Antibody Fv design against a PhnB-like domain-containing protein

The target was a PhnB-like domain-containing protein from Bacilli.

Target sequence: MIKKLFPYLNFEGTGREAAHFYTEVLSGKLVGMMTFGDANDGDMEGMPDSAKDLVMNAQIDLKNGDMLMISDVVPGLGMPEFKQGNNITVTLFFDNVEEGRTVFNKLAEEGNIVMELQETFWTPLYGSLTDKFGIDWQISVEVEQN

Starting design: VH: DVQLQESGPSLVKPSQTLSLTCSVTGDTRTFYQFSWIRKFPGNRLEYMGYVELDGDTFYNPSLKSRISITRDTSKNQYYLDLNSVTTEDTATYYCANDRLYYWGQGTLVTVSA VL: DIVLTQSPATLSVTPGNSVSLSCRASQSILEVLHWYQQKSHESPRLLIKYAMYLFSGIPSRFRGRGRGTRFRLSINSVETEDFGMYFCQQSFTDPYTFGGGTKLEIK

This is the structural model for those sequences.
């Protein structure tokens, strides 16, 4: 049985700042952060000193029970070359229009809006963006019928 | 530019309710939560609680059932009520946005007979 | 509640010298610690968020570091406008709490 499905976000050196940003923006809780230096007890040959402060794993818990994980890519450890893609979008569903609007505007700070916040035929509020760390987001509001 | 401004009485008698208003102007597109903080004589700061735009609240347990934080989103105003005050509630009261990035100028409230 | 203990209570410095202020948490708060400055008759001003990130408009002579339970704020080459109170604050868990403050004053 699948126990969890969640986004694991990869960054090119900005993982620490991104973890704090998503914790703030998504009203989450940062429950752990481990650097490559924290994990290194002498077993990782070839680790550059610059990589020791990079994020190996950070976990953010959301109020609804979902989570995100975050890591930096370290080229000198046999990891693939970092490449920003466009074929995955992280979707946030809200039950409140003003909360959805606020989170969208926070995510969009210093980023690129792909679709401005607008009403659609399926939701009172939809928008999409690429944030300042290169992650693609979309928001949608789902309200109960009265 | 964002501005938060506290207003209300500067003097309140013991056992009465202290009522303050936070008026918010400027670009608040990233604000969802509004907090109240107070600073006692002697420089001790206490986080009192918050209200969200949807009406959800958090209150510091140290204030128990004495505190109420409410809002009027159409006026962009946020209200603090503190019941049954004593001289120990004498403090400068501040309102602030999400995560306490932006603070009002503060208003001194003295509780005295 | 998480107790934040700041030291020293008062720090006297000649302008141009550098100083370091301490904040200790009663339990790990990871990096979720923020620093504020408060001058006389002013509201608190956010300096540093998440232990190390300068807030917008804050001079680079301010530097934060720390993780877990021990945090420091450094001011390189103190200027006359830097005198006042400094508070640390945690937002790791509710309720948010503040340190007792460090007064930075002219020697």
């Amino acid at each position: 049985m699948i126990k969890k499905l969640f986004p694991y976000l990869n960054f090119e050196g900005t993982g620490r700042e991104a973890a704090h940003f998503y914790t703030e923006v998504l009203s989450g809780k940062l429950v752990g952060m481990m650097t490559f230096g924290d994990a290194n007890d002498g077993d990782m040959e070839g680790m550059p000193d610059s990589a020791k402060d990079l994020v190996m794993n950070a976990q953010i818990d959301l109020k609804n029970g979902d989570m995100l994980m975050i890591s930096d890519v370290v080229p000198g450890l046999g990891m693939p070359e970092f490449k920003q893609g466009n074929n995955i979008t992280v979707t946030l569903f809200f039950d409140n229009v003003e909360e959805g609007r606020t989170v969208f505007n926070k995510l969009a700070e210093e980023g690129n809006i792909v679709m401005e916040l607008q009403e659609t035929f399926w939701t009172p509020l939809y928008g999409s963006l690429t944030d300042k760390f290169g992650i693609d987001w979309q928001i949608s509001v789902e309200v109960e019928q009265n | 530019d964002v501005q938060l401004q506290e207003s209300g009485p500067s003097l309140v008698k013991p056992s009465q309710t202290l009522s303050l208003t936070c008026s918010v102007t400027g670009d608040t597109r990233t604000f969802y939560q509004f907090s109240w903080i107070r600073k006692f004589p002697g420089n001790r700061l206490e986080y009192m609680g918050y209200v969200e735009l949807d009406g959800d609240t958090f209150y510091n347990p140290s204030l128990k059932s004495r505190i109420s934080i409410t809002r009027d989103t159409s006026k962009n105003q946020y209200y603090l009520d503190l019941n049954s005050v004593t001289t120990e509630d004498t403090a400068t009261y501040y309102c602030a946005n999400d995560r306490l990035y932006y603070w009002g100028q503060g208003t001194l409230v003295t509780v005295s007979a | 509640d998480i107790v934040l203990t700041q030291s020293p209570a008062t720090l006297s410095v000649t302008p141009g010298n550098s100083v370091s202020l301490s904040c200790r948490a009663s339990q790990s708060i990871l990096e979720v610690l923020h620093w504020y400055q408060q001058k006389s008759h002013e509201s608190p001003r956010l300096l540093i968020k998440y232990a190390m990130y300068l807030f917008s408009g804050i001079p680079s002579r301010f530097r934060g570091r720390g993780r877990g339970t021990r945090f420091r704020l450094s001011i390189n080459s103190v200027e006359t406008e830097d005198f006042g109170m400094y508070f640390c604050q945690q937002s790791f868990t509710d309720p948010y709490t503040f340190g007792g403050g460090t007064k930075l004053e002219i020697k």

All structures and effects described here were computed, and none was measured by experiment.

The first candidate carried L:M52R in CDR-L2 (H: and L: mark the binder's heavy and light chains, unprefixed residues are the target's, and numbering is sequential along each chain). It was predicted to bind worse than the start. L:Met52 had rested against Arg16, and with arginine in its place no reliable complex was obtained. Repulsion between the two positive side chains was a likely cause. The start remained the working design.

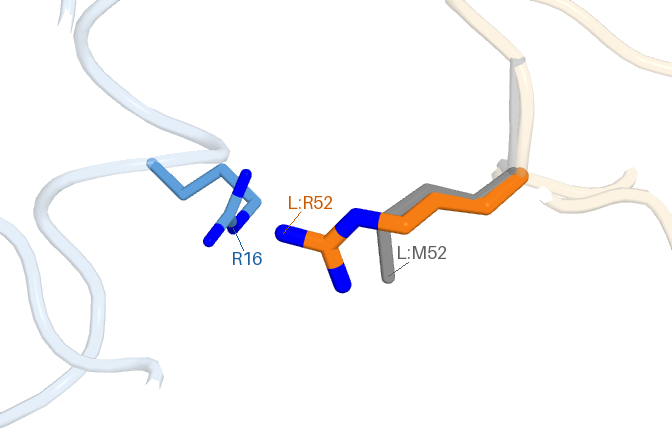
L:M52R laid onto the earlier pose beside Arg16, with the old side chain gray, the new one orange and target residues blue. Dashes in these pictures mark polar contacts in a single prediction; only those that persist from model to model count as bonds in the text.

The next candidate, H:Y101K in CDR-H3, was far superior by the score. H:Tyr101 had lain against the helical residue Glu24 and hydrogen-bonded to it, whereas lysine formed a salt bridge, probably a better match for the carboxylate. Elsewhere, H:Tyr32 gained a hydrogen bond to Glu99 and H:Leu53 settled against Glu98 and Thr102, although L:Tyr53 lost its bond to the Glu17 backbone. This became the working design.

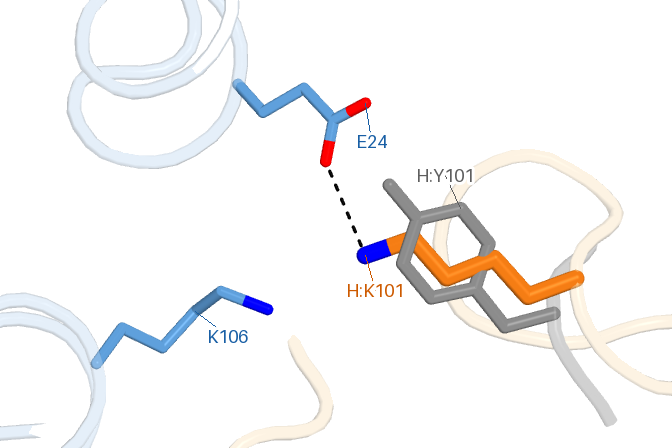
H:Y101K with target Glu24 and Lys106.

H:F31L in CDR-H1, combined with the reversion H:K101Y, was predicted to be severely damaging. H:Phe31 had only grazed Thr102, while H:Lys101 had supplied the bridge to Glu24. The candidate could not be placed on the target with confidence. Losing the bridge plausibly contributed, but the leucine may have added harm of its own. Neither mutation was kept.

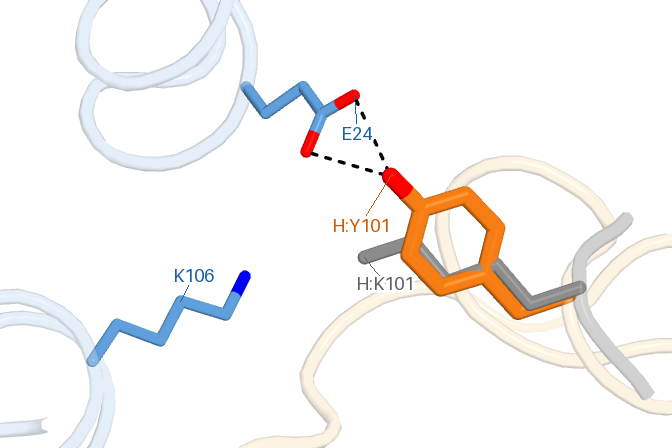
H:K101Y with target Glu24 and Lys106.

H:K101T alone was predicted to bind far worse and was discarded. No dependable pose emerged. Threonine is short and neutral, so it could not reproduce the lysine's salt bridge to Glu24.

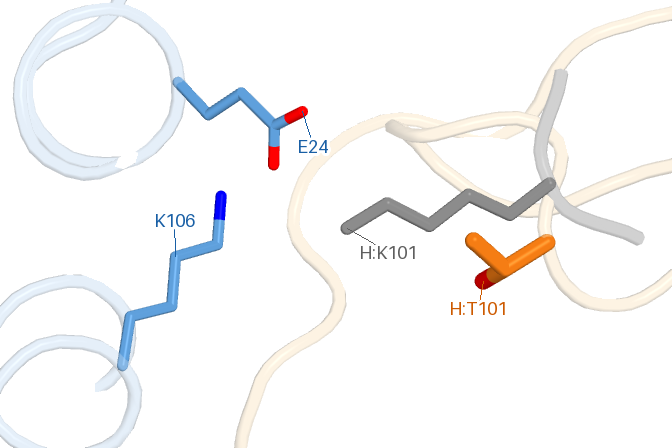
H:K101T with target Glu24 and Lys106.

With H:K101L, the candidate was far inferior by the score. Leucine offered Glu24 neither a charge nor a hydrogen bond, and the binding mode was again uncertain. Tyrosine, threonine and leucine had all fallen well short of lysine, which suggested that positive charge mattered here. H:Lys101 stayed.

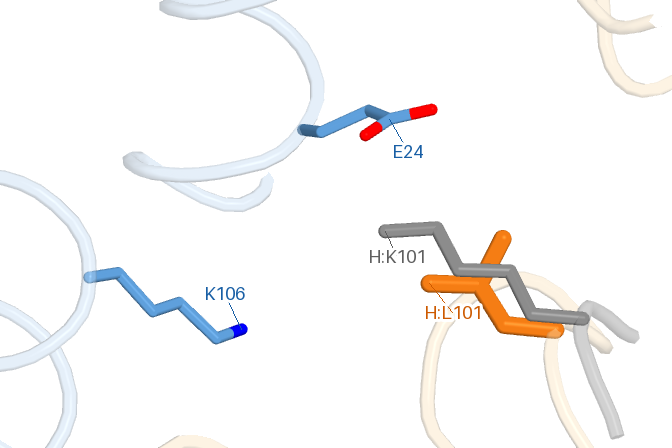
H:K101L with target Glu24 and Lys106.

The pair H:G55D in CDR-H2 and H:R99F in CDR-H3 was predicted to be advantageous. H:55 made no persistent target contact as either glycine or aspartate. H:Phe99 lay against Glu24 as the arginine had, while H:Glu52 gained a hydrogen bond to the loop residue Ser27 and L:Tyr53 came against His20. The ring may have seated the binder better, though the two mutations could not be credited separately. Both entered the working design.

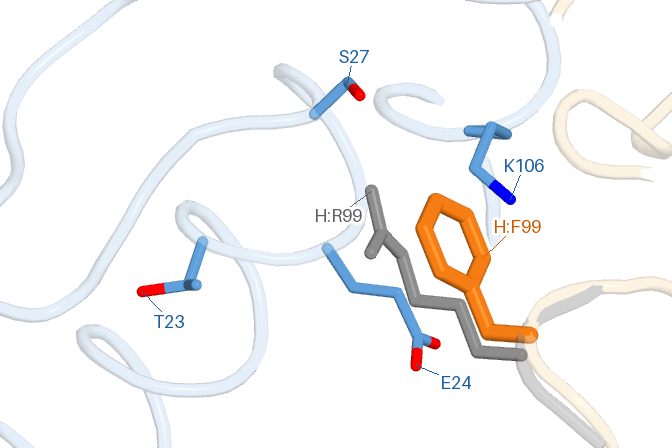
H:R99F with target Thr23, Glu24, Ser27 and Lys106.

H:Y32N in CDR-H1, together with L:Y50L in CDR-L2, was predicted to bind much worse. H:Tyr32 had spanned Ser27, Glu99 and Val103 and hydrogen-bonded to Glu99; the smaller asparagine made only a hydrogen bond to Ser27. L:Leu50 still touched His20, as the tyrosine had. Hydrogen bonds from H:Thr30, H:Glu52 and H:Thr73 also disappeared. Lost aromatic surface at either position could have been responsible, and the pair was dropped.

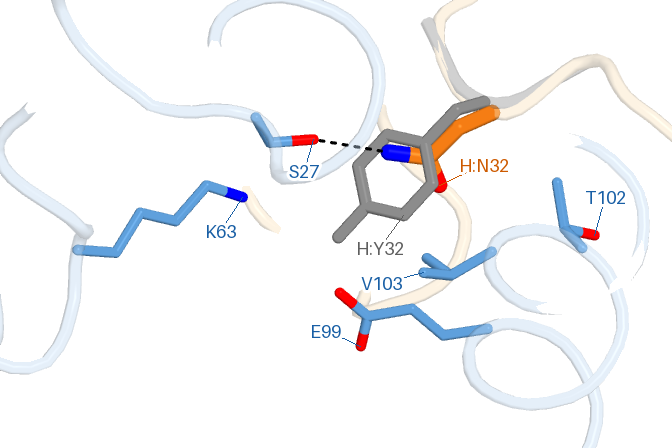
H:Y32N with target Ser27, Lys63, Glu99, Thr102 and Val103.

A candidate with H:L53F in CDR-H2 and H:D98G in CDR-H3 was far inferior by the score. H:Leu53 had fitted against Glu98 and Thr102 on a target helix, and H:Asp98 had formed a salt bridge with Lys106. No convincing complex remained. The bulkier ring may have crowded the helix, and glycine removed the charge and may have loosened the loop. Both were rejected.

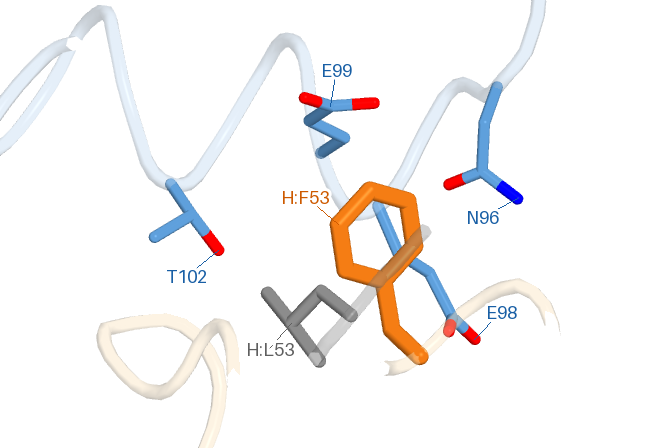
H:L53F with target Asn96, Glu98, Glu99 and Thr102.

The single mutation H:F99M was predicted to bind worse. Methionine preserved the contact with Glu24, but H:Tyr32 and H:Glu52 both lost hold of Ser27, and the H:Thr30 backbone bond to Lys106 gave way to one from H:Arg29 to Asn105. A rigid ring seemed to support the surrounding contacts better than a flexible chain, so H:Phe99 was retained.

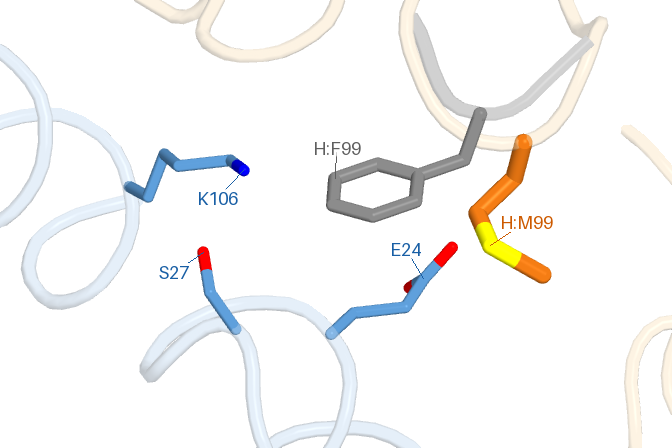
H:F99M with target Glu24, Ser27 and Lys106.

H:R29K in CDR-H1 plus H:D98L was predicted to be highly damaging, and no trustworthy pose was found. H:Arg29 had only brushed Thr102 and Asn105, whereas leucine at H:98 abolished the bridge to Lys106. Both candidates lacking H:Asp98 had now fared badly, which pointed to that bridge, although each carried a second mutation. The working design was unchanged.

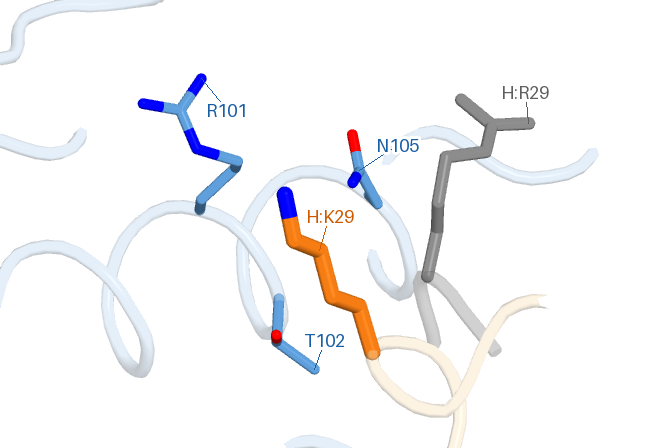
H:R29K laid onto the earlier pose, with target Arg101, Thr102 and Asn105.

Combining H:Y32Q with H:D56V in CDR-H2 gave a candidate predicted to bind far worse. Glutamine hydrogen-bonded to Ser27, Lys106 and the Val25 backbone, but gave up the tyrosine's contacts with Glu99 and Val103. Valine lost the salt bridge that H:Asp56 had made with Lys63 and found no lasting partner. The new hydrogen bonds apparently could not offset these losses, and the pair was set aside.

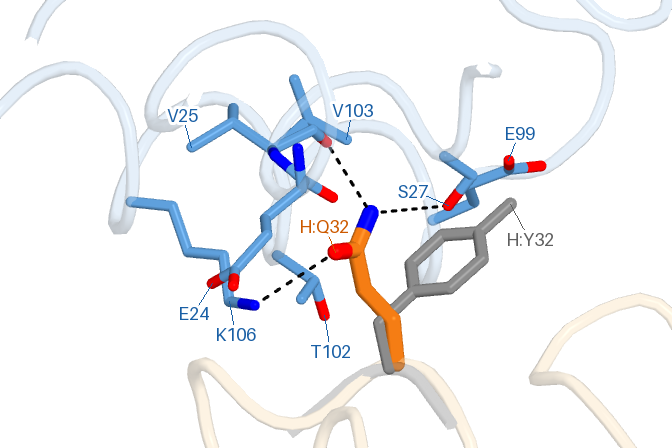
H:Y32Q with target Glu24, Val25, Ser27, Glu99, Thr102, Val103 and Lys106.

H:T30R in CDR-H1 with L:Y53F in CDR-L2 was inferior by the score. Arginine kept the backbone bond to Lys106 and added a salt bridge to Glu109, but lost the threonine's close fit against Asn105, Lys106 and Glu109. L:Phe53 still lay on Glu17 and His20 and also reached Arg16, while H:Asp56 packed less closely with Lys63. The contacts did not clearly explain the decline. Neither mutation was carried forward.

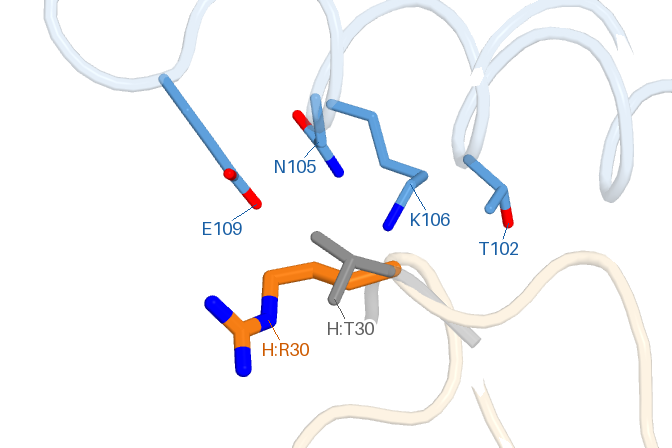
H:T30R with target Thr102, Asn105, Lys106 and Glu109.

Next came L:Y53D, which was predicted to bind better. The tyrosine had leaned on Glu17 and His20; aspartate instead hydrogen-bonded to His20, and L:Val32 gained contact with Leu30 on a target strand. A small hydrogen-bond acceptor probably suited this polar helix face better than an aromatic ring. The mutation joined the working design.

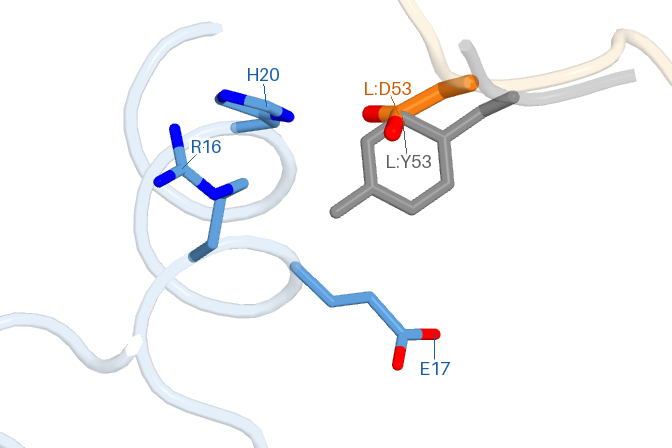
L:Y53D with target Arg16, Glu17 and His20.

H:D54F in CDR-H2 was predicted to be damaging. The aspartate had bridged to Lys63 while sitting close to the like-charged Glu99. Phenylalanine removed that repulsion and lay against Glu99, but the bridge was gone, and H:Tyr32 shifted from Ser27 and Glu99 toward Val25. These losses appeared to outweigh the relief, so H:Asp54 stayed.

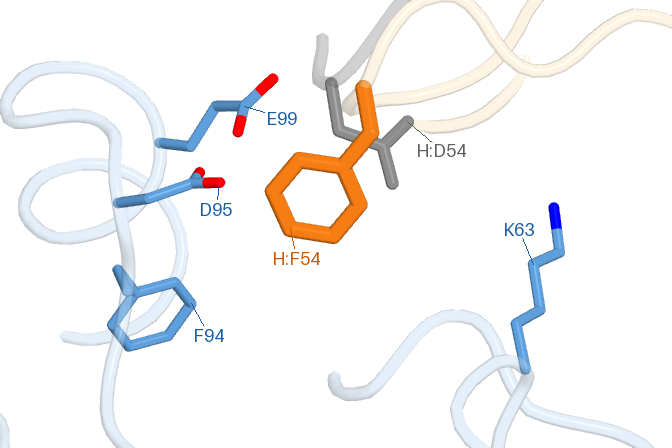
H:D54F with target Lys63, Phe94, Asp95 and Glu99.

The candidate carrying H:Y32K and H:L53Y was predicted to bind far worse. H:Lys32 hydrogen-bonded to Ser27 and the Val25 backbone and kept contact with Thr102, but left Glu99 and Val103 and lay against the like-charged Lys106. H:Tyr53 gained a hydrogen bond to Glu99 but lost the leucine's contact with Thr102. The bridge from L:Asp94 to Lys29 also broke. Like asparagine and glutamine, lysine seemed unable to cover the tyrosine's footprint, though none was tried alone. Both mutations were discarded.

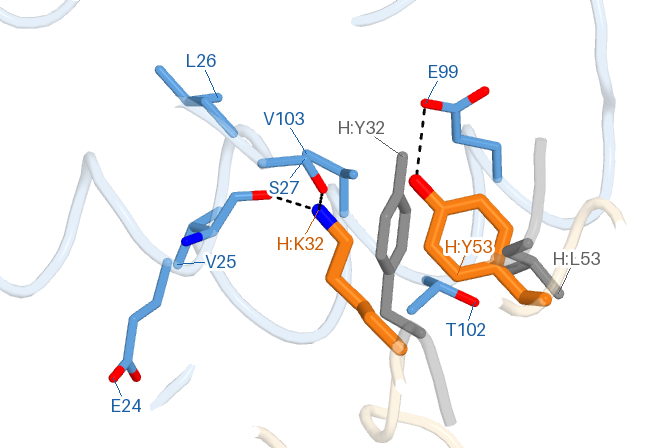
H:Y32K and H:L53Y with target Glu24, Val25, Ser27, Glu99, Thr102 and Val103.

The best design overall carried H:G55D, H:R99F, H:Y101K and L:Y53D. It was predicted to bind far better than the start, with a confidently modelled interface.

Final design: VH: DVQLQESGPSLVKPSQTLSLTCSVTGDTRTFYQFSWIRKFPGNRLEYMGYVELDDDTFYNPSLKSRISITRDTSKNQYYLDLNSVTTEDTATYYCANDFLKYWGQGTLVTVSA VL: DIVLTQSPATLSVTPGNSVSLSCRASQSILEVLHWYQQKSHESPRLLIKYAMDLFSGIPSRFRGRGRGTRFRLSINSVETEDFGMYFCQQSFTDPYTFGGGTKLEIK

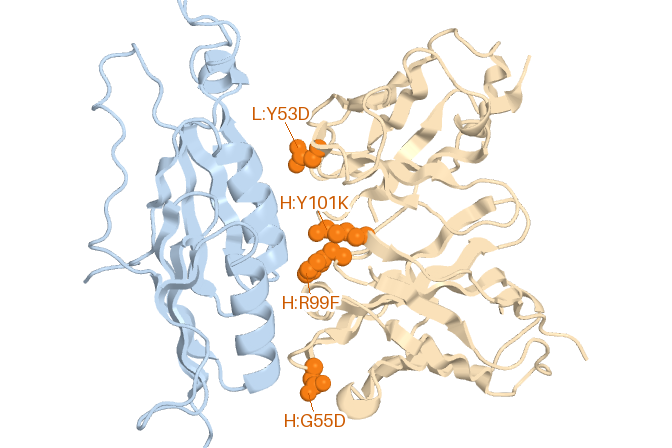
The whole final complex, with the target pale blue, the binder pale orange and the side chains that differ from the start as orange spheres.

The predictions favored a binder that matched the target's exposed charges. The clearest preference was for lysine at H:101 opposite Glu24, which L:Lys49 also bridged. Acidic side chains at H:52, H:54 and H:56 surrounded Lys63, and H:Asp98 paired with Lys106. Further bridges joined L:Glu31 to Arg16, L:Asp94 to Lys29, L:Arg67 to Asp38, H:Arg71 to Glu98 and H:Arg29 to Glu109, though their individual worth was not established.

Between these charges, the predictions favored phenylalanine over methionine at H:99, against Glu24 and Ser27, and a small acceptor at L:53 for His20. Paired mutations suggested keeping tyrosine at H:32 across Ser27, Glu99, Thr102 and Val103, and leucine rather than an aromatic ring at H:53. They argued against a positive charge at L:52 beside Arg16, against neutral replacements for the salt-bridging residues at H:54, H:56, H:98 and H:101, and against trading a broad, close fit for additional polar contacts.